The target is a DivIVA domain-containing protein from Streptomycetaceae.

Target sequence: MVTSSEFRGFDVVRRGYERTQVDRYLRALSQTDAAVPAPAFDVAWRGYDRAQVDARVAELLGNRSTSG

Starting nanobody, numbered sequentially along the chain: QVQLVESGGGLVQAGGSLRLSCTASGYTFSPVYMAWYRQAPGKERELVAAIYKGGNTAYADSVKGRFTISRDNTKNTVSLQMDSLKPEDTAVYYCNAIYFDSRTKRLQYFWGQGTQVTVSS

Folding the sequences together gives this model.
Amino acid sequence: MVTSSEFRGFDVVRRGYERTQVDRYLRALSQTDAAVPAPAFDVAWRGYDRAQVDARVAELLGNRSTSG
Amino acid sequence: QVQLVESGGGLVQAGGSLRLSCTASGYTFSPVYMAWYRQAPGKERELVAAIYKGGNTAYADSVKGRFTISRDNTKNTVSLQMDSLKPEDTAVYYCNAIYFDSRTKRLQYFWGQGTQVTVSS
């Protein structure tokens, strides 16, 4: 069973990161062997809060382990 | 402010080797992501190799087995060992780093000015 410590989402704000781009990027980061470049998110109307996304990306990059 | 300085580029014959280095200056530097990109004339910049803070590495298919990325956090340095060089590896190589500013909770992106690698046949 997958662990219960999954992230639950970001606030949606007037000007935030385009949600599909963020979702796709985070999915790529969760894969153990993914070749993932630096993020490049467009700002969109009703997107994800940029500071919240940036913090989550930093957390995932900082905790990224070798394949497991 | 952080500045990234690349070194180690130059002219080399096919089959040869070069080692690129990228050193951060200006601040204590603890990036969450470091990478090498390259850009050949008339082409888009492409990811060559990345190393994540957790130690995971990734490579473009065209360089797997020939290039090795490594980092030394105590010296704020990332290196790219390039072996078995081919003419198609000719490009300007750019160092990239992502730093998380915990005070502002924002990512900050830094790029070097680039170092030329030319591989002759």

All structures and binding outcomes described here were computed rather than measured.

## Trial 1: Positions 55 and 105

Mutating the binder's glycine 55 to tyrosine and lysine 105 to glutamate made predicted binding much weaker. Gly55 in CDR2 had made no consistent contact, and Lys105 in CDR3 had only grazed target Ala51 and Asp54. The variant could not be placed reliably. Glutamate may have been repelled by Asp54, or the loop may have needed glycine's flexibility.

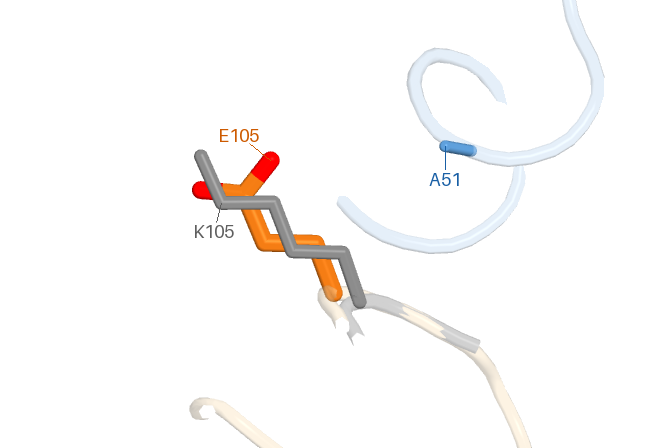
Lysine 105 to glutamate near target Ala51, with the old side chain gray, the new one orange and target residues blue. Here and below, any dashes link polar atoms that lie close in one sampled model; the text counts only contacts that most of the models share.

## Trial 2: Positions 33 and 107

With tyrosine 33 changed to phenylalanine and leucine 107 to tryptophan, computed binding fell sharply, and no dependable pose emerged. Tyr33 in CDR1 had lain against target Pro37, Ala38 and Leu61 and hydrogen-bonded to the Ala38 backbone. Leu107 in CDR3 had packed against the target helix at Asp54, Val57 and Ala58, with a backbone hydrogen bond to Asp54. Tryptophan was plausibly too bulky there, though phenylalanine also removed a hydroxyl.

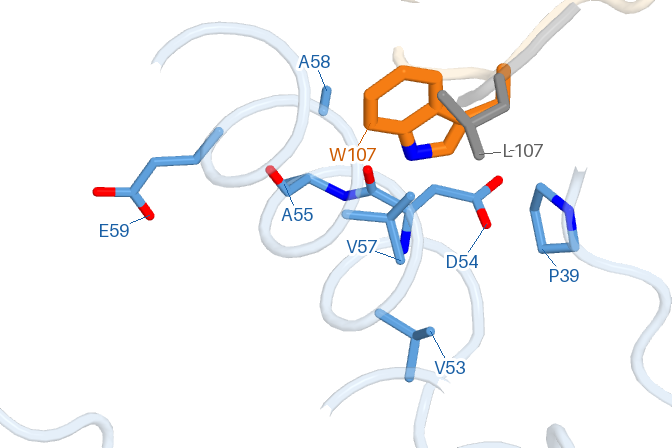
Leucine 107 to tryptophan, overlaid on the incumbent's pose near target Asp54, Val57 and Ala58.

## Trial 3: Positions 52 and 56

Changing tyrosine 52 to alanine and asparagine 56 to proline, both in CDR2, weakened predicted binding. Tyr52 had hydrogen-bonded to the target's Val36 backbone and rested on Leu61 and Arg64, whereas alanine merely brushed Ala35 and Leu61. Pro56 met target Ala34 instead of Arg64. Binder Gly54 gained a backbone bond to Leu61, but contacts with target Pro37 and Ala38 disappeared, suggesting that the binder had shifted.

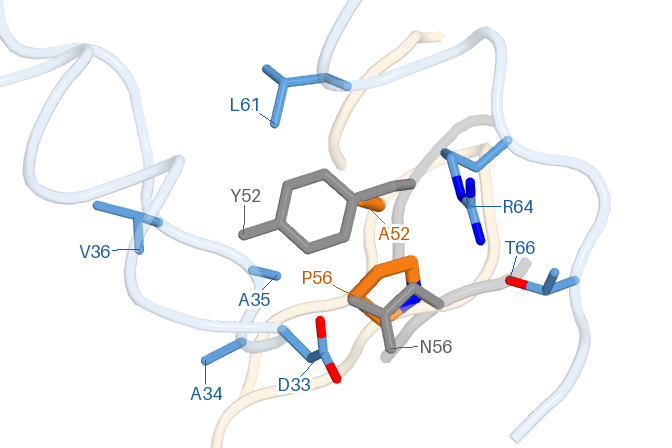
Tyrosine 52 to alanine and asparagine 56 to proline, with target Ala34, Val36, Leu61 and Arg64.

## Trial 4: Positions 54 and 106

Computed binding went down when glycine 54 became tyrosine and arginine 106 became lysine. In CDR2, Tyr54 packed against target Gly62 and Asn63, and binder Tyr109 gained a hydrogen bond to the Pro39 backbone. However, Arg106 in CDR3 had touched target Ala51 and formed a salt bridge with Asp54, which lysine scarcely reached. Either mutation could have caused the decline.

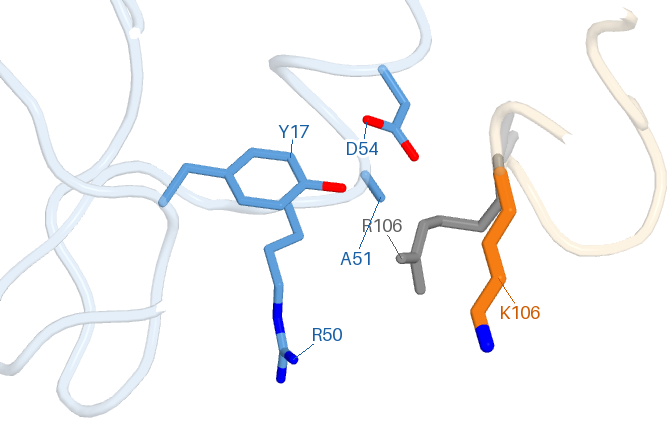
Arginine 106 to lysine, with target Tyr17, Arg50, Ala51 and Asp54.

## Trial 5: Positions 105 and 109

Lysine 105 to arginine with tyrosine 109 to phenylalanine left predicted binding about the same. Arg105 remained at the fringe of the target helix, while Phe109 in CDR3 kept the contact with target Pro39 and added Ala38, suggesting that the hydroxyl was dispensable. Binder Arg106 gained a hydrogen bond to target Tyr17, and Asn56 left Arg64. The starting design remained the incumbent.

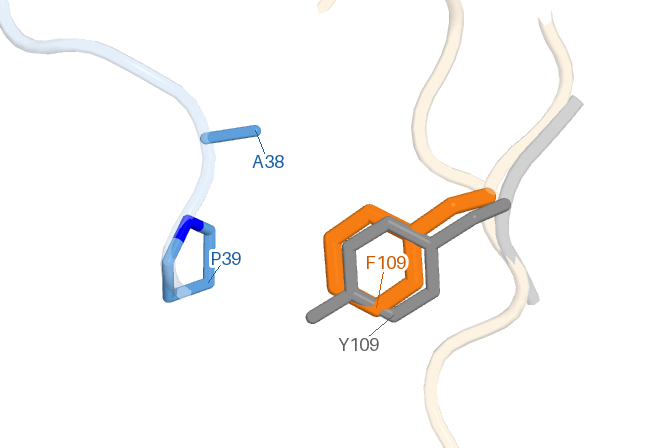
Tyrosine 109 to phenylalanine beside target Ala38 and Pro39.

## Trial 6: Positions 100 and 105

Mutating phenylalanine 100 to tyrosine and lysine 105 to arginine strengthened predicted binding, and both were carried forward. Tyr100 in CDR3 covered target Asp54, Ala55 and Ala58 as phenylalanine had, and Arg105 settled against Ala51. Binder Arg106 lost its Ala51 contact and its salt bridge, so that bridge was evidently not essential. The contacts did not clearly explain the gain or assign it to either mutation.

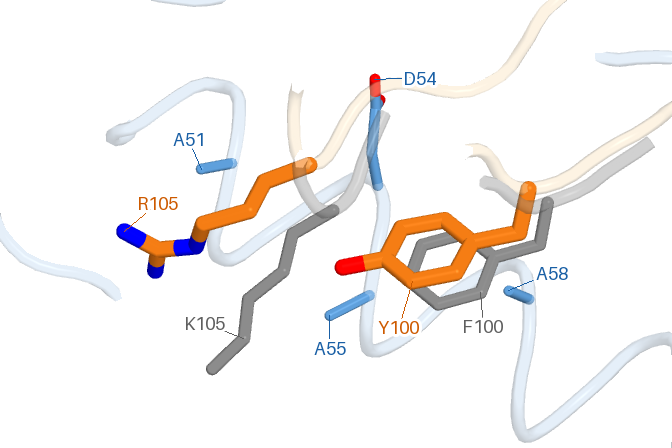
Phenylalanine 100 to tyrosine and lysine 105 to arginine, with target Ala51, Asp54, Ala55 and Ala58.

## Trial 7: Position 33

Tyrosine 33 to glutamine raised computed binding and became part of the incumbent. The tyrosine, by then bonded to the target's Val36 backbone, had packed against Leu61, which glutamine only skimmed. Binder Ile98 now reached Leu61 and Thr57 made a backbone hydrogen bond to target Thr66, although framework Tyr37 lost contact with Pro37. Removing the ring may have let neighboring residues seat better.

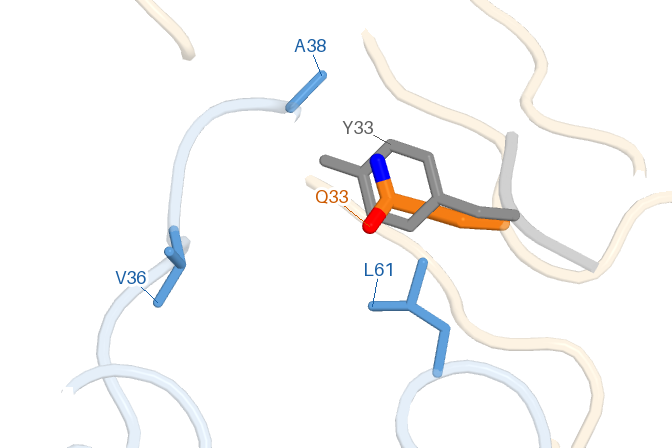
Tyrosine 33 to glutamine, with target Val36, Ala38 and Leu61.

## Trial 8: Positions 32 and 100

Predicted binding was far weaker with valine 32 changed to arginine and tyrosine 100 to isoleucine. Val32 in CDR1 had made a nonpolar contact with target Leu61, and Tyr100 had lain along the helix. The variant had no trustworthy pose. A charge beside Leu61 and the loss of a flat ring were both plausible causes.

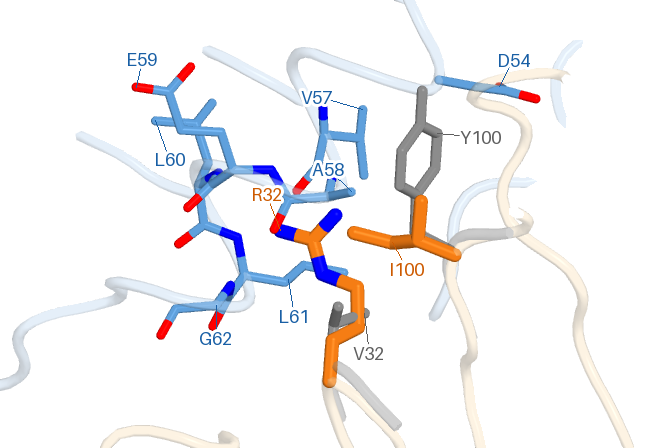
Valine 32 to arginine and tyrosine 100 to isoleucine, overlaid on the incumbent's pose near target Asp54, Ala58 and Leu61.

## Trial 9: Position 109

Changing tyrosine 109 to serine sent computed binding far down. The ring had covered target Ala38 and Pro39, while serine made no lasting contact. Since phenylalanine had been tolerated in trial 5, this position probably needed the ring, which offers a broad nonpolar face to proline.

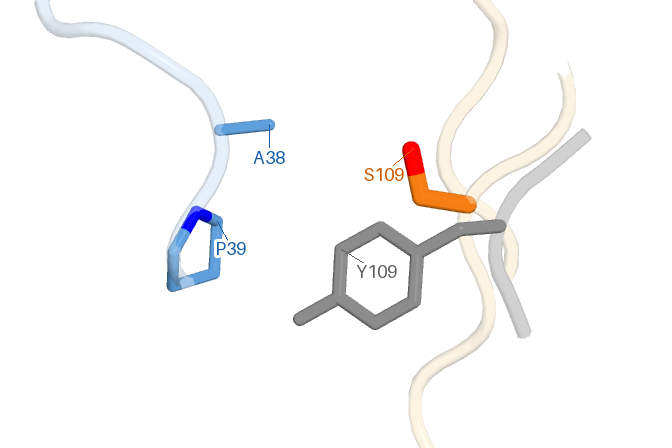
Tyrosine 109 to serine beside target Ala38 and Pro39.

## Trial 10: Positions 54 and 108

Glycine 54 to asparagine with glutamine 108 to aspartate left predicted binding essentially unchanged, and neither was kept. Asn54 preserved glycine's backbone hydrogen bond to target Gly62, packed against Gly62 and Asn63, and bonded to the Arg64 backbone. Binder Ala58 also reached target Ala34, while position 108 in CDR3 had no stable contact in either form. The added contacts brought no net benefit.

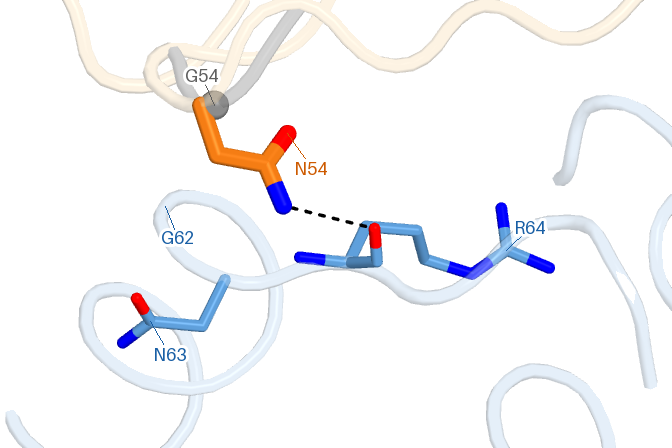
Glycine 54 to asparagine, with target Gly62, Asn63 and Arg64.

## Trial 11: Position 107

Leucine 107 to glutamate made predicted binding much weaker, leaving no reliable pose. A carboxylate here would sit against the nonpolar target residues Val57 and Ala58 and beside the like-charged Asp54, probably a poor exchange for leucine's packing.

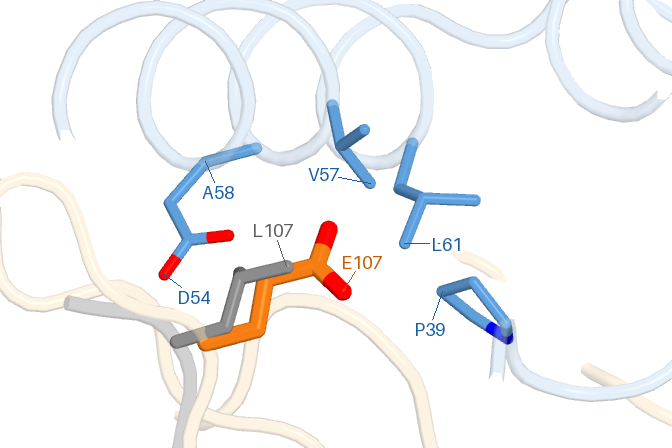
Leucine 107 to glutamate, overlaid on the incumbent's pose near target Asp54, Val57 and Ala58.

## Trial 12: Positions 33 and 54

Computed binding dropped steeply when glutamine 33 became isoleucine and glycine 54 became histidine. Ile33 made no consistent contact. His54 bonded to the target's Gly62 backbone and touched Ser65, and new hydrogen bonds reached the Val36 and Pro39 backbones. However, binder Tyr52 lost its bond to Arg64, and the Thr57 and Ile98 contacts gained in trial 7 vanished, suggesting a less favorable seating.

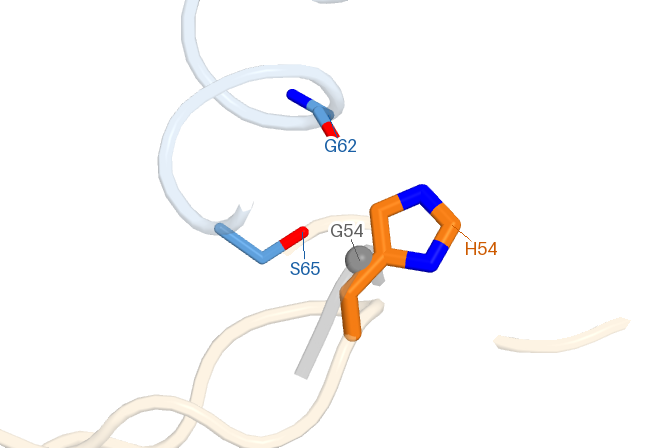
Glycine 54 to histidine, with target Gly62 and Ser65.

## Trial 13: Position 107

With leucine 107 mutated to tyrosine, predicted binding was far weaker and the binder could not be positioned with confidence. Tyrosine carries no charge, so this result pointed to shape: a long, rigid ring probably could not fit where leucine met target Asp54, Val57 and Ala58.

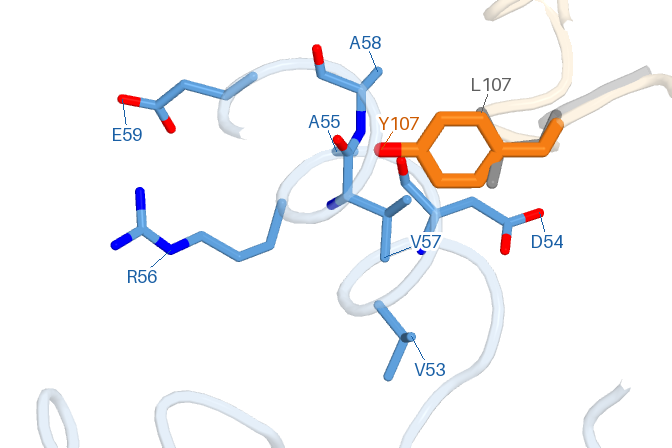
Leucine 107 to tyrosine, overlaid on the incumbent's pose near target Asp54, Val57 and Ala58.

## Trial 14: Positions 53 and 54

Lysine 53 to leucine with glycine 54 to asparagine held computed binding about level, and the incumbent stayed. Leu53 in CDR2 rested on target Gly62 as lysine had, suggesting that the charge mattered little. Asn54 repeated its contacts with Gly62, Asn63 and Arg64, again without an overall gain.

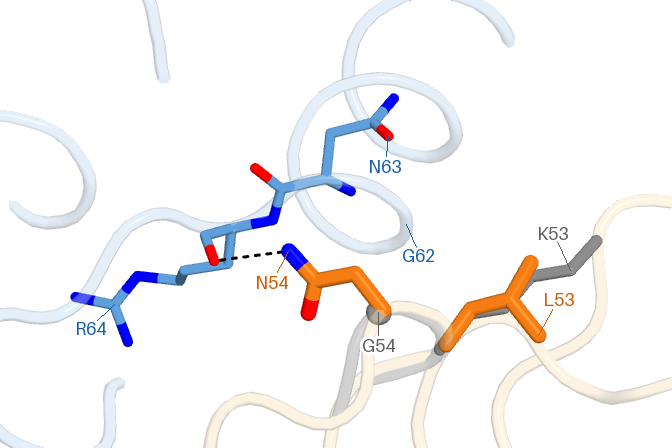
Glycine 54 to asparagine and lysine 53 to leucine, with target Gly62, Asn63 and Arg64.

## Trial 15: Positions 58 and 107

Mutating alanine 58 to phenylalanine and leucine 107 to isoleucine lowered computed binding greatly, and no credible pose remained. Binder Ala58 in CDR2 had sat against target Ala35, where a ring may have lacked room. Isoleucine matches leucine's size but branches nearer the backbone, which could have spoiled the fit against the helix. The two effects could not be separated.

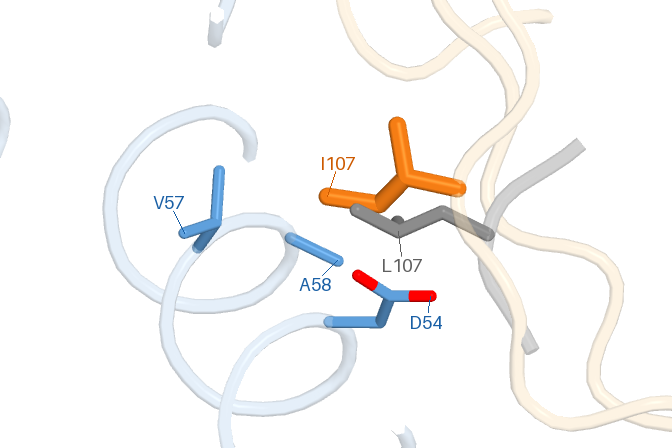
Leucine 107 to isoleucine, with target Asp54, Val57 and Ala58.

## Trial 16: Positions 59 and 105

Predicted binding became much weaker with tyrosine 59 changed to isoleucine and arginine 105 to tyrosine. Tyr59 in CDR2 had only grazed target Ala34 and Ala35, and Arg105 had packed against Ala51. These modest contacts did not explain why the variant lacked a dependable pose. As in trial 1, position 105 had lost its positive charge, but again alongside another mutation.

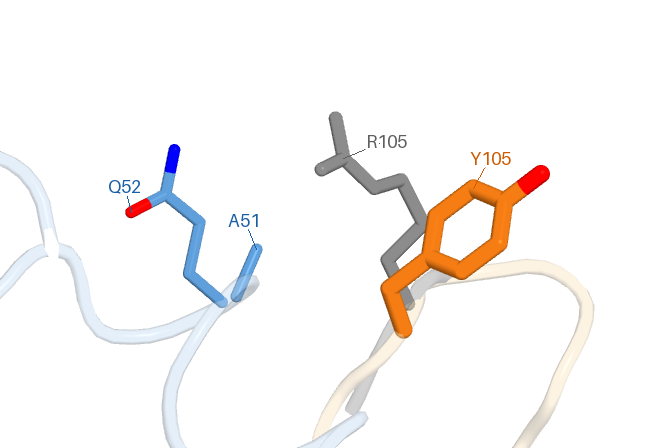
Arginine 105 to tyrosine near target Ala51 and Gln52.

## Trial 17: Positions 54 and 58

Computed binding went up with glycine 54 to asparagine and alanine 58 to serine, and both joined the incumbent. Asn54 made its familiar contacts with target Gly62, Asn63 and Arg64. Ser58 kept alanine's packing on Ala35, added Ala34, and hydrogen-bonded to the Asp33 backbone and to Arg64, linking two target loops. Because Asn54 had appeared in two neutral pairs, serine probably tipped the balance, though it was never tested alone.

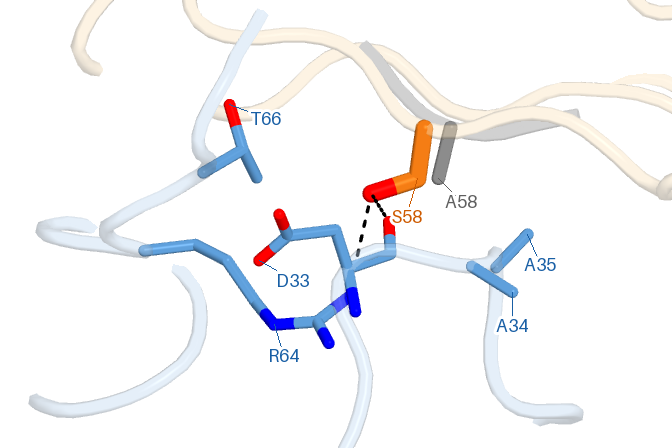
Alanine 58 to serine, with target Asp33, Ala34, Ala35 and Arg64.

## Trial 18: Positions 100 and 107

Changing tyrosine 100 to lysine and leucine 107 to arginine made predicted binding far weaker, with no reliable pose. Both original residues had packed against the target helix around Asp54 and Ala58. Positive charges might have paired with Asp54, but apparently could not replace that close, largely nonpolar fit.

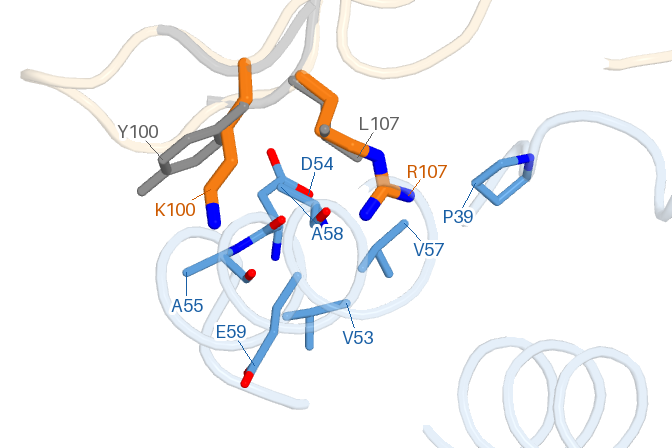
Leucine 107 to arginine and tyrosine 100 to lysine, overlaid on the incumbent's pose near target Asp54, Val57 and Ala58.

## What the predictions favored

The best design came from trial 17 and carried Gln33, Asn54, Ser58, Tyr100 and Arg105. Its interface was modelled with confidence, and its predicted binding was far stronger than that of the starting nanobody.

Final sequence: QVQLVESGGGLVQAGGSLRLSCTASGYTFSPVQMAWYRQAPGKERELVAAIYKNGNTSYADSVKGRFTISRDNTKNTVSLQMDSLKPEDTAVYYCNAIYYDSRTRRLQYFWGQGTQVTVSS

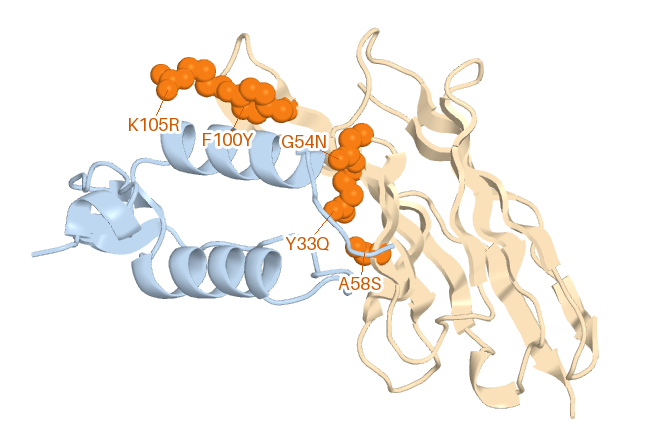
The final complex, with the target pale blue, the binder pale orange and side chains that differ from the start as orange spheres.

Against the target helix, the predictions favored leucine at binder position 107 and an aromatic ring at 100, together covering Asp54, Ala55, Val57 and Ala58. Every variant that replaced Leu107 fared far worse, and glutamate and tyrosine did so on their own. A ring was also favored at 109, over target Ala38 and Pro39, a loop further held by the binder's Tyr37, Leu47 and Ile98. Binder Val32 and Tyr52 packed against target Leu61, while nearby position 33 did better with glutamine than tyrosine.

Toward the target's Asp33 to Ala35 and Gly62 to Arg64, the predictions favored small polar side chains able to bond to the backbone, namely Ser58 together with Asn54. They disfavored replacing Leu107 with a charge or a ring, and shrinking Tyr109 to serine. On the less certain evidence of paired mutations, they also argued against bulky rings at binder positions 54, 55 and 58, a charge at 32 or 100, and the loss of the Tyr52 ring or of the positive charge at 105.